A nanobody against a UbiC transcription regulator-associated domain

How does a protein grip a surface where charge and grease lie side by side? The target, a UbiC transcription regulator-associated domain-containing protein from unclassified Syntrophobacterales, poses this problem. Its site combines strands that mix charged and aliphatic residues with a lysine-rich helical surface, and each lysine offers both a positive tip and a hydrocarbon stem.

The target sequence is: MKAQGLEVETKLILKEIIEPDEEITAALKLTKPVRALKIQRLRIVKGEPMALQTAFMPANLCENLMKEDLESQSLNRLFQEQCNIRLSRSEIWIEAPIISKKEKKLLGNPRVPLFLAVVGVTFDQDDKPVRFSRGIFRGDRVRLKISDSSVFELDYSSLLG

The starting nanobody is: QVQLVESGGGLVQAGGSLRLSCAASGLSIEYFDLGWFRQAPGKEREFVAAISYDGRTNYADSVKGRFTISRDNSKNTQYLQMNSLKPEDTAVYYCAAGDEDDLTNEKDYDYWGQGTQVTVSS

The predicted pose of the binder on its target:
Amino acid sequence: MKAQGLEVETKLILKEIIEPDEEITAALKLTKPVRALKIQRLRIVKGEPMALQTAFMPANLCENLMKEDLESQSLNRLFQEQCNIRLSRSEIWIEAPIISKKEKKLLGNPRVPLFLAVVGVTFDQDDKPVRFSRGIFRGDRVRLKISDSSVFELDYSSLLG
Amino acid sequence: QVQLVESGGGLVQAGGSLRLSCAASGLSIEYFDLGWFRQAPGKEREFVAAISYDGRTNYADSVKGRFTISRDNSKNTQYLQMNSLKPEDTAVYYCAAGDEDDLTNEKDYDYWGQGTQVTVSS
Repeated sequence: MKAQGLEVETKLILKEIIEPDEEITAALKLTKPVRALKIQRLRIVKGEPMALQTAFMPANLCENLMKEDLESQSLNRLFQEQCNIRLSRSEIWIEAPIISKKEKKLLGNPRVPLFLAVVGVTFDQDDKPVRFSRGIFRGDRVRLKISDSSVFELDYSSLLG
Repeated sequence: QVQLVESGGGLVQAGGSLRLSCAASGLSIEYFDLGWFRQAPGKEREFVAAISYDGRTNYADSVKGRFTISRDNSKNTQYLQMNSLKPEDTAVYYCAAGDEDDLTNEKDYDYWGQGTQVTVSS
């Protein structure tokens, strides 16, 4: 999502094929051998880490994803343009998370340790799950905005003052 | 896939120096704690040096003052400068990356290189 007049920098932390746990396996309906591509990215605004986004997808979903620039392009765009995957719907949970020490460090060890999690599963046009994701956001810097149109978006306005 | 690849090992006379490099792919080292461990024949792997992502360093007592760990985030590479080498420094050296607080515990590192041999002759 484009920032509200702010420069948002994306840094790739990790891109790795893993053996997923039961939650990821169930969310993506993976079959043996159970392998998933894990992509972890950090969103930085005005030099401060604001969001840690971790995405999982079936390892064999799209060979071209491993070659793509994950720092300058959205995964949604890459799915459509490089994988011929049309995204249809998402199921989303908003949580007050318990975060790990490593997640807290990546988000800058903030003095006010408030965080917001957005967890979701994204489906293609055939209702097949193609991505399981968890976004952890600095709760002291970011708000979720939901309007009457049932669209929500991240709001970085606290950084604008 | 994450890969850590060591280089710079070899044979050196006692009192000499070597610089080991560890190039990473599949992860960005600037977000990880980085370490070096070594294993001499017939011995357990032991901690050598570590640098946290926020720049704190830790060294085994046996190498303090002789070895220096560093990182170059732009090259995605960490280094171990080894000076005043002794025959007891002979070992296979492994680089590692992790994200836990205990920099000296090998169980807190998730990614490992294949190792590079360092041999110090008397």

Residues are numbered sequentially along each chain, without an antibody numbering scheme. All the complexes here are models, and every binding outcome is a prediction drawn from them, with nothing measured. Each mutant is compared with the parent, the best design up to that point, and all changes are made in the binder.

1. What does Y111L do in CDR3? It is predicted to be strongly deleterious. In the parent, Y111 lies against the target's E16 and hydrogen bonds to it, whereas the mutant cannot be placed on the target with confidence. Leucine has neither a flat ring nor a hydroxyl, so it is probably a poor partner for glutamate, though we cannot tell which loss matters more.

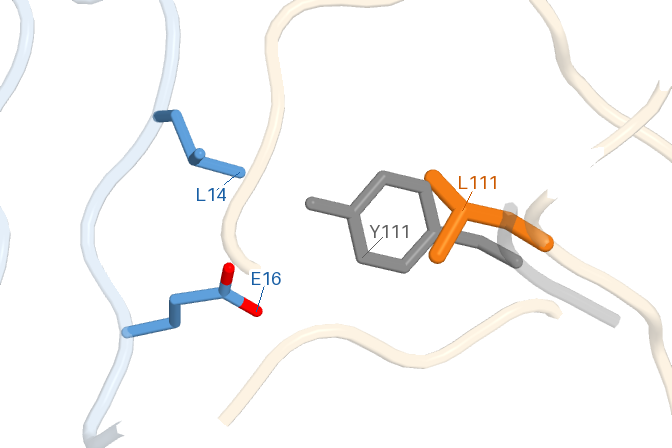
Y111L is shown near the target's L14 and E16, with the old side chain gray, the new one orange and target residues blue, as in all the close-ups. Here and below, any dashes link polar atoms that lie close in one sampled model; a bond that most other predictions lack is treated as absent in the text.

2. How does E100Q, also in CDR3, compare? It is predicted to be neutral. E100 only grazes the target's K105, and Q100 makes no lasting contact. Even near lysines, an acid that forms no salt bridge appears to contribute little. The parent stays.

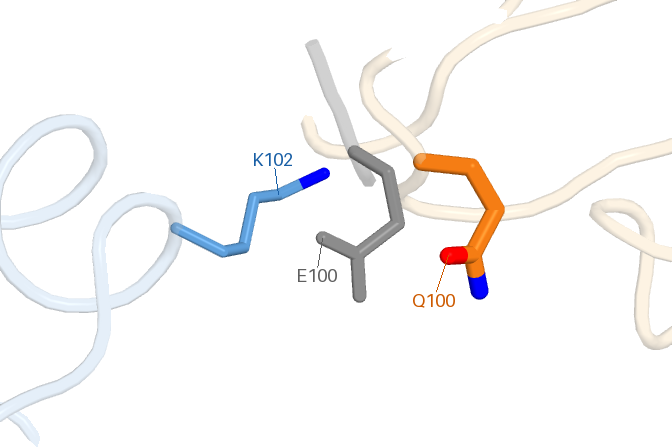
E100Q is shown with the target's K102.

3. What follows from S28D+D110Y, in CDR1 and CDR3? The pair scores far below the parent, and the model finds no reliable placement. S28 had hydrogen bonded to the backbone of the target's L12 and paired backbone to backbone with I13, while D110 had no stable contact. Aspartate cannot donate a hydrogen bond as serine does, which could explain the loss, but the new tyrosine may be responsible too.

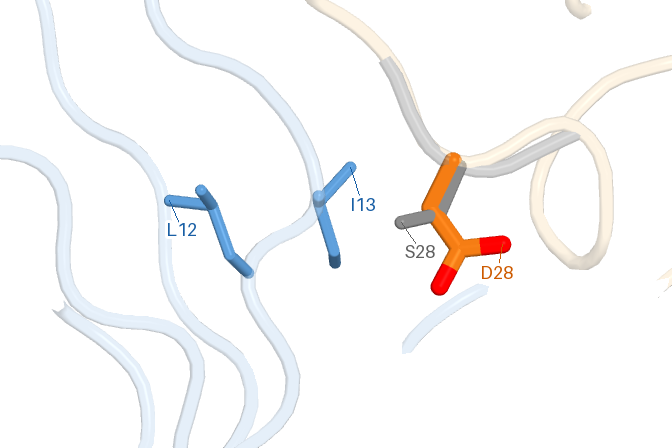
S28D is shown beside the target's L12 and I13.

4. Suppose we make G26I+D101I, again in CDR1 and CDR3? The result is computed to be highly unfavorable, leaving the binding geometry uncertain. The parent's G26 shares a backbone hydrogen bond with the target's K15, and its D101 forms a salt bridge with the target's K101. One isoleucine adds branched bulk at a close backbone contact and the other removes a charge partner. Either could be costly.

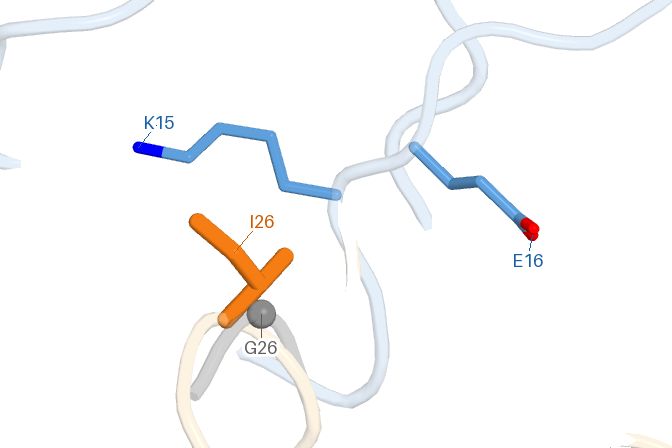
G26I is shown near the target's K15 and E16, with the mutant laid onto the parent's pose.

5. And what of G26V on its own? It is predicted to be harmful. V26 keeps the backbone bond to the target's K15 and adds packing on E16, which also gains a hydrogen bond from the binder's Q3. However, the binder's V2 loses contact with E16, and its Y31 with the target's L42. The branched side chain seems to shift its neighbors, so the new contacts come at the expense of existing ones.

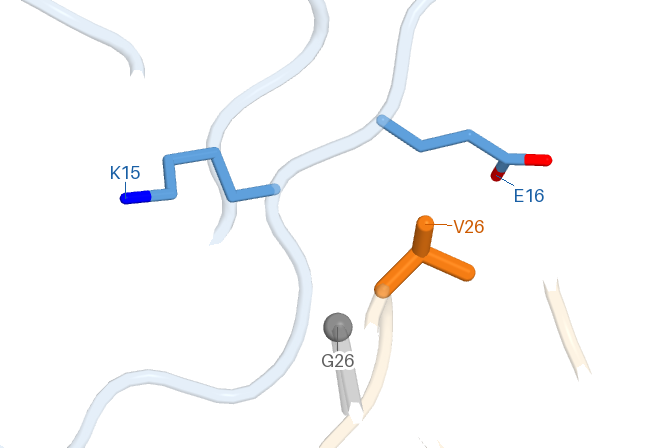
G26V is shown with the target's K15 and E16.

6. Where does S28R+F32L, both in CDR1, leave us? It scores far below the parent, with no dependable model of the complex. In the parent, both residues meet the target's I13, S28 through the backbone and F32 through its ring. Arginine may be too long and too positive for a spot near the target's K11, and leucine may cover I13 less well. This mutant cannot separate the two effects.

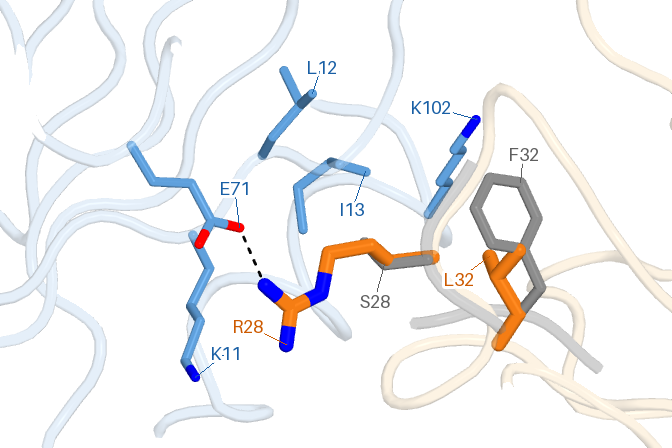
S28R+F32L is shown among the target's K11, L12, I13, E71 and K102.

7. What happens with D99I in CDR3? The change is predicted to be beneficial, and this mutant becomes the parent. D99 packed on the target's K102 and formed a salt bridge with it. I99 rests on K102, K105 and L106, presumably using the lysine stems and the leucine as one nonpolar patch. Meanwhile the binder's D110 takes over the salt bridge to K102, and E100 gains a backbone hydrogen bond to the target's K105. The loop thus adds packing while the lysine keeps a charge partner.

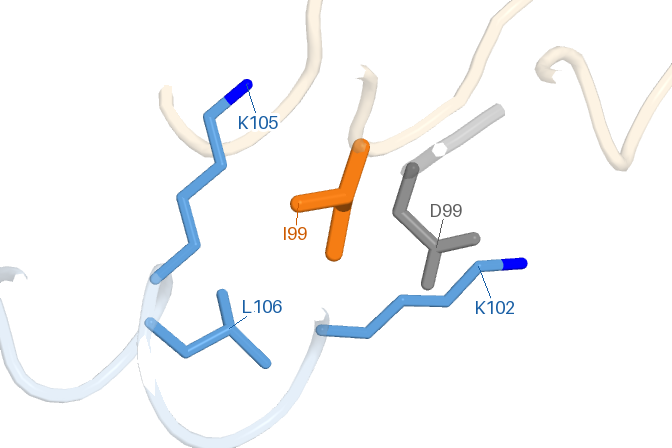
D99I is shown with the target's K102, K105 and L106.

8. How does the new parent respond to S28T+Y111I? The combination is computed to be strongly unfavorable. T28 preserves serine's hydrogen bonds to the target's L12 and I13. By contrast, I111 gives up the tyrosine's packing and hydrogen bond at the target's E16 and merely brushes L14. Taken with Y111L, this points toward position 111, although a cost from threonine is not excluded.

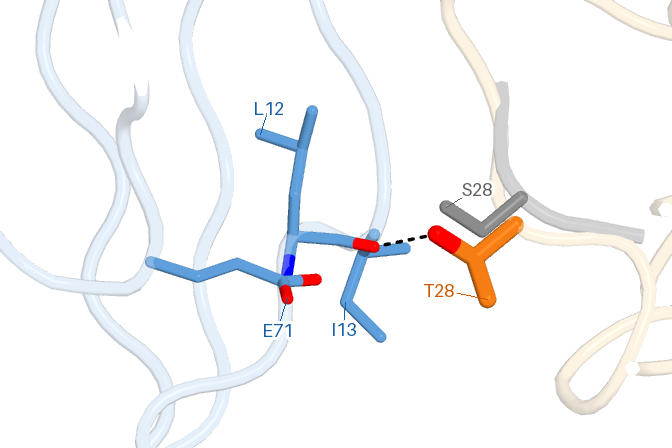
S28T is shown near the target's L12, I13 and E71.

9. What is the effect of Y31N in CDR1? It is predicted to be severely deleterious. Y31 nestles among the target's K11, I13, L42 and L106, bridging strand and helix, but with asparagine no convincing complex emerges. A short polar amide is probably unable to cover this largely hydrocarbon surface.

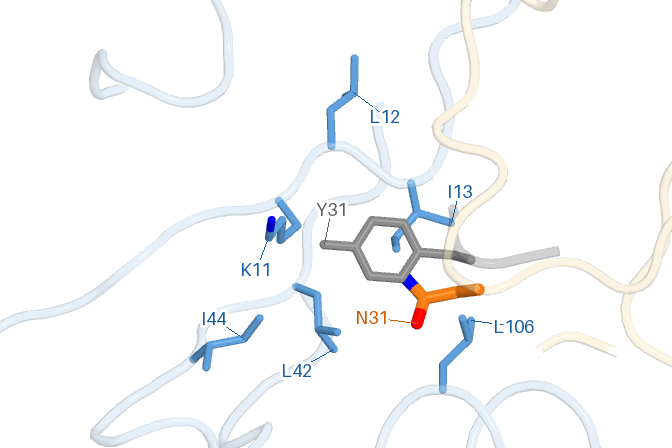
Y31N is shown with the target's K11, L12, I13, L42, I44 and L106.

10. How about Y31D at the same position? This mutant also scores far below the parent and has no trustworthy placement. Aspartate could in principle pair with the target's K11, but the tyrosine it replaces also covers I13, L42 and L106. Stripping water from a carboxylate beside those residues would be expensive, and the ring's packing would be gone as well.

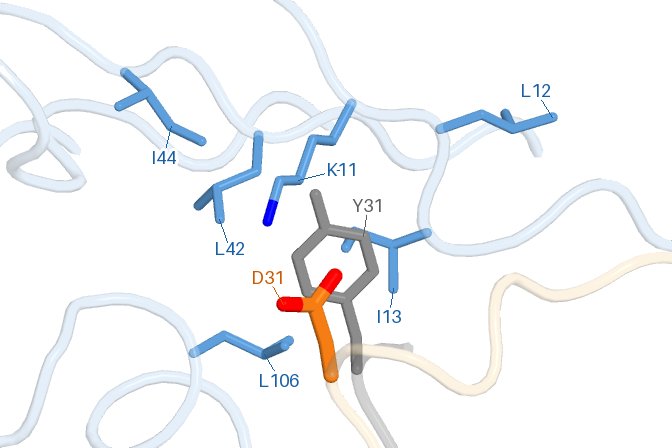
Y31D is shown amid the target's K11, L12, I13, L42, I44 and L106.

11. What comes of G26D+S28I in CDR1? Together they are predicted to be very harmful, and the model no longer settles on a position for the binder. G26 and S28 normally hold the loop along the target's strand, through backbone bonds at K15, I13 and L12. Isoleucine lacks serine's hydroxyl, and aspartate brings a charge near the target's E16. Both are plausible causes, and neither is tested alone.

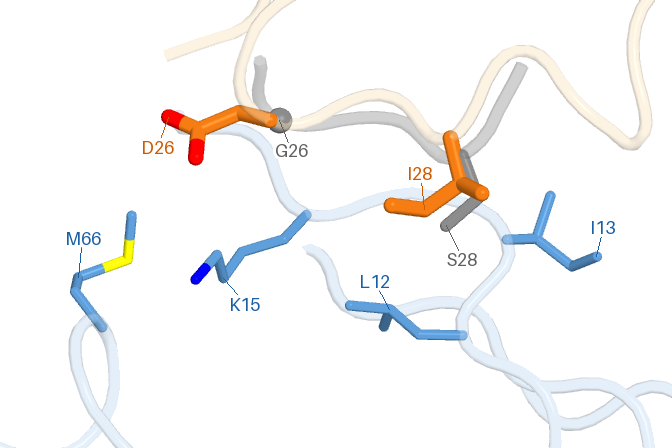
G26D+S28I is shown alongside the target's L12, I13, K15 and M66.

12. Back at position 31, what does Y31F do? It is computed to be favorable and is carried forward with D99I. F31 packs on the target's K11, I13, L42 and L106 just as tyrosine did, and the binder's E30 gains a salt bridge to K11. The ring therefore seems to be the useful part. Removing its hydroxyl may suit the nonpolar surroundings or free the lysine to reach E30.

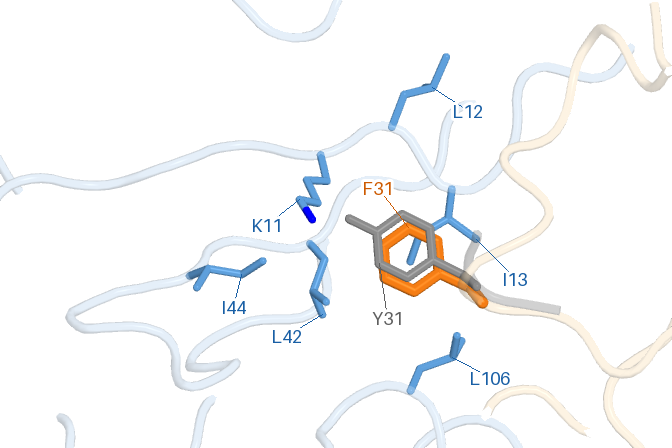
Y31F is shown with the target's K11, L12, I13, L42, I44 and L106.

13. How does L27F fare, in the same loop? It scores below the parent. Leucine and phenylalanine both pack on the target's L14, so the contacts do not explain the drop. The larger ring reaches no new partner, and L27 stays.

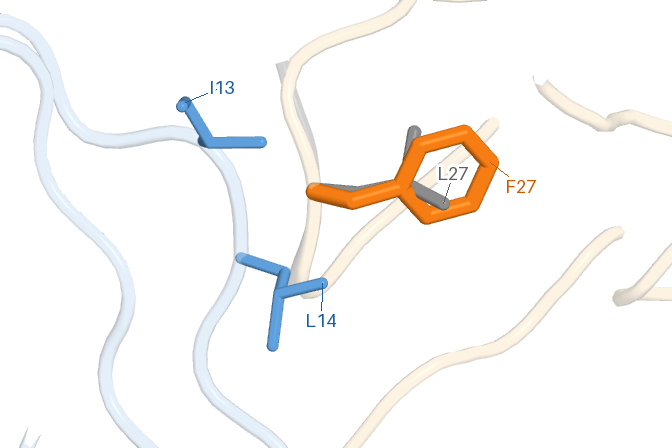
L27F is shown beside the target's I13 and L14.

14. What if we make F31Q? The change is predicted to be strongly deleterious. The phenylalanine's packing on the target's K11, I13, L42 and L106 gives way to a complex that cannot be modeled with confidence. Glutamine reaches farther than asparagine or aspartate and fares poorly all the same, suggesting that length is no substitute for a broad nonpolar face.

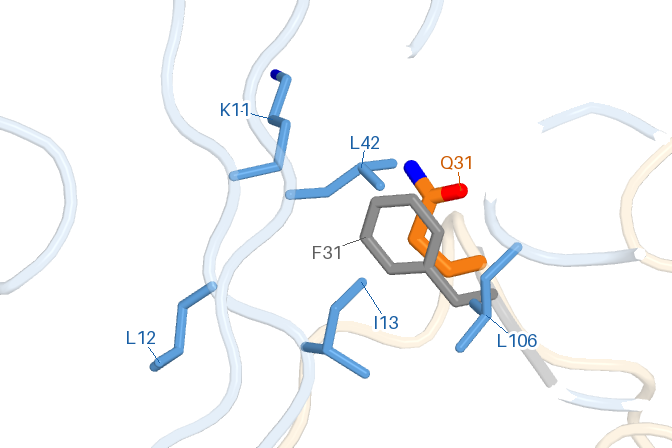
F31Q is shown among the target's K11, L12, I13, L42 and L106.

15. What does G26S make of the start of CDR1? It is predicted to be harmless, though it brings no clear gain, and the parent keeps glycine. S26 retains the backbone bond to the target's K15 and adds some packing against that residue. Set beside G26V, this suggests room for a small side chain but less tolerance for a branched one.

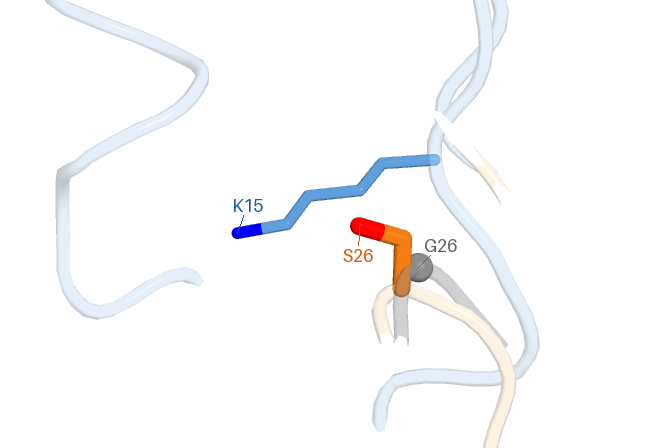
G26S is shown with the target's K15.

16. What is the outcome of E30H+E100R, in CDR1 and CDR3? The pair is computed to be highly unfavorable. H30 loses the glutamate's salt bridge to the target's K11 and finds no lasting replacement. R100 keeps the backbone bond to the target's K105 but places a positive charge close to K102. A lost attraction and a new repulsion both fit the result, and their shares are unknown.

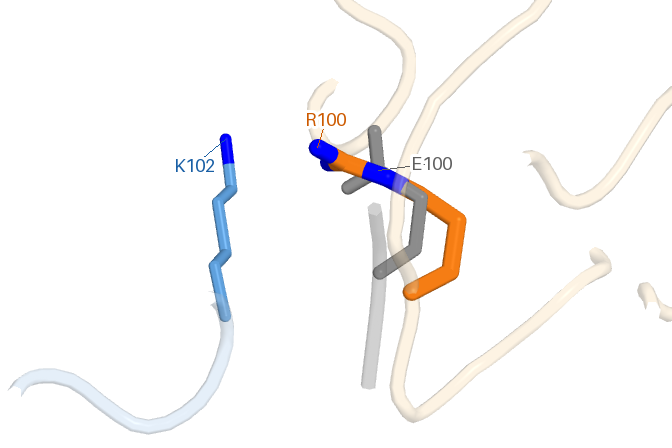
E100R is shown near the target's K102.

17. And how does Y53G+E100L, in CDR2 and CDR3, turn out? It is predicted to be helpful, and both changes are kept. Y53 packed on the target's K105, whereas G53 makes no steady contact. L100 holds the same backbone bond to K105 as glutamate did, a bond that needs no particular side chain. The contacts leave the gain unexplained, and neither change can take the credit alone.

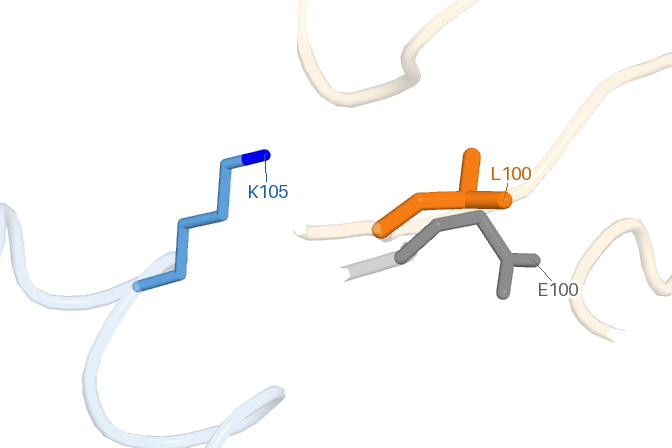
E100L is shown with the target's K105.

The best design overall carries Y31F+Y53G+D99I+E100L. It scores far above the starting nanobody, and its interface is modeled with confidence.

Its sequence is: QVQLVESGGGLVQAGGSLRLSCAASGLSIEFFDLGWFRQAPGKEREFVAAISGDGRTNYADSVKGRFTISRDNSKNTQYLQMNSLKPEDTAVYYCAAGILDDLTNEKDYDYWGQGTQVTVSS

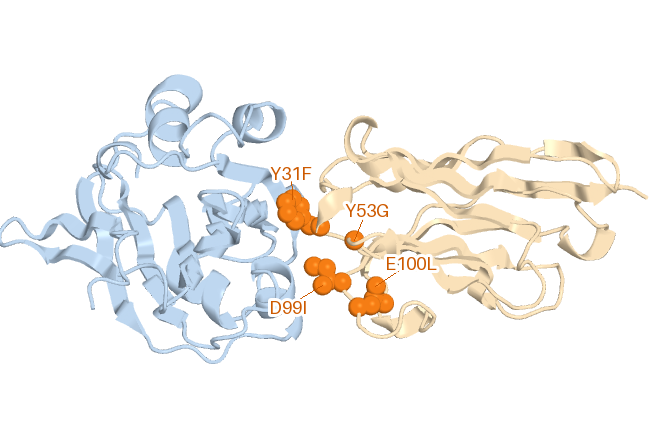
The whole final complex is shown with the target pale blue, the binder pale orange and the side chains that differ from the start as orange spheres.

So what does this target want from a binder? The predictions favor a CDR1 that follows the target's strand through backbone hydrogen bonds, with glycine or serine at 26, leucine at 27 and serine at 28. They favor a ring at 31, phenylalanine above tyrosine, against the target's K11, I13, L42 and L106, with the binder's F32 also covering I13. In CDR3 they favor nonpolar isoleucine at 99, over the target's lysine stems and L106, and tyrosine at 111 against the target's E16.

Around this packing, the best model meets lysine tips with acids: the binder's E30, D33, D101 and D110 pair with the target's K11, K105, K101 and K102, respectively, although none of these acids is changed alone. Position 100 contributes through its backbone and appears not to need a charge, and the tyrosine at 53 can be spared, at least alongside L100.

The predictions weigh against amides or aspartate at 31, aliphatic residues at 111, branching at 26 and phenylalanine at 27. Less certainly, because the evidence comes from paired changes, they also disfavor charge or bulk at 28 and a positive side chain near the target's K102.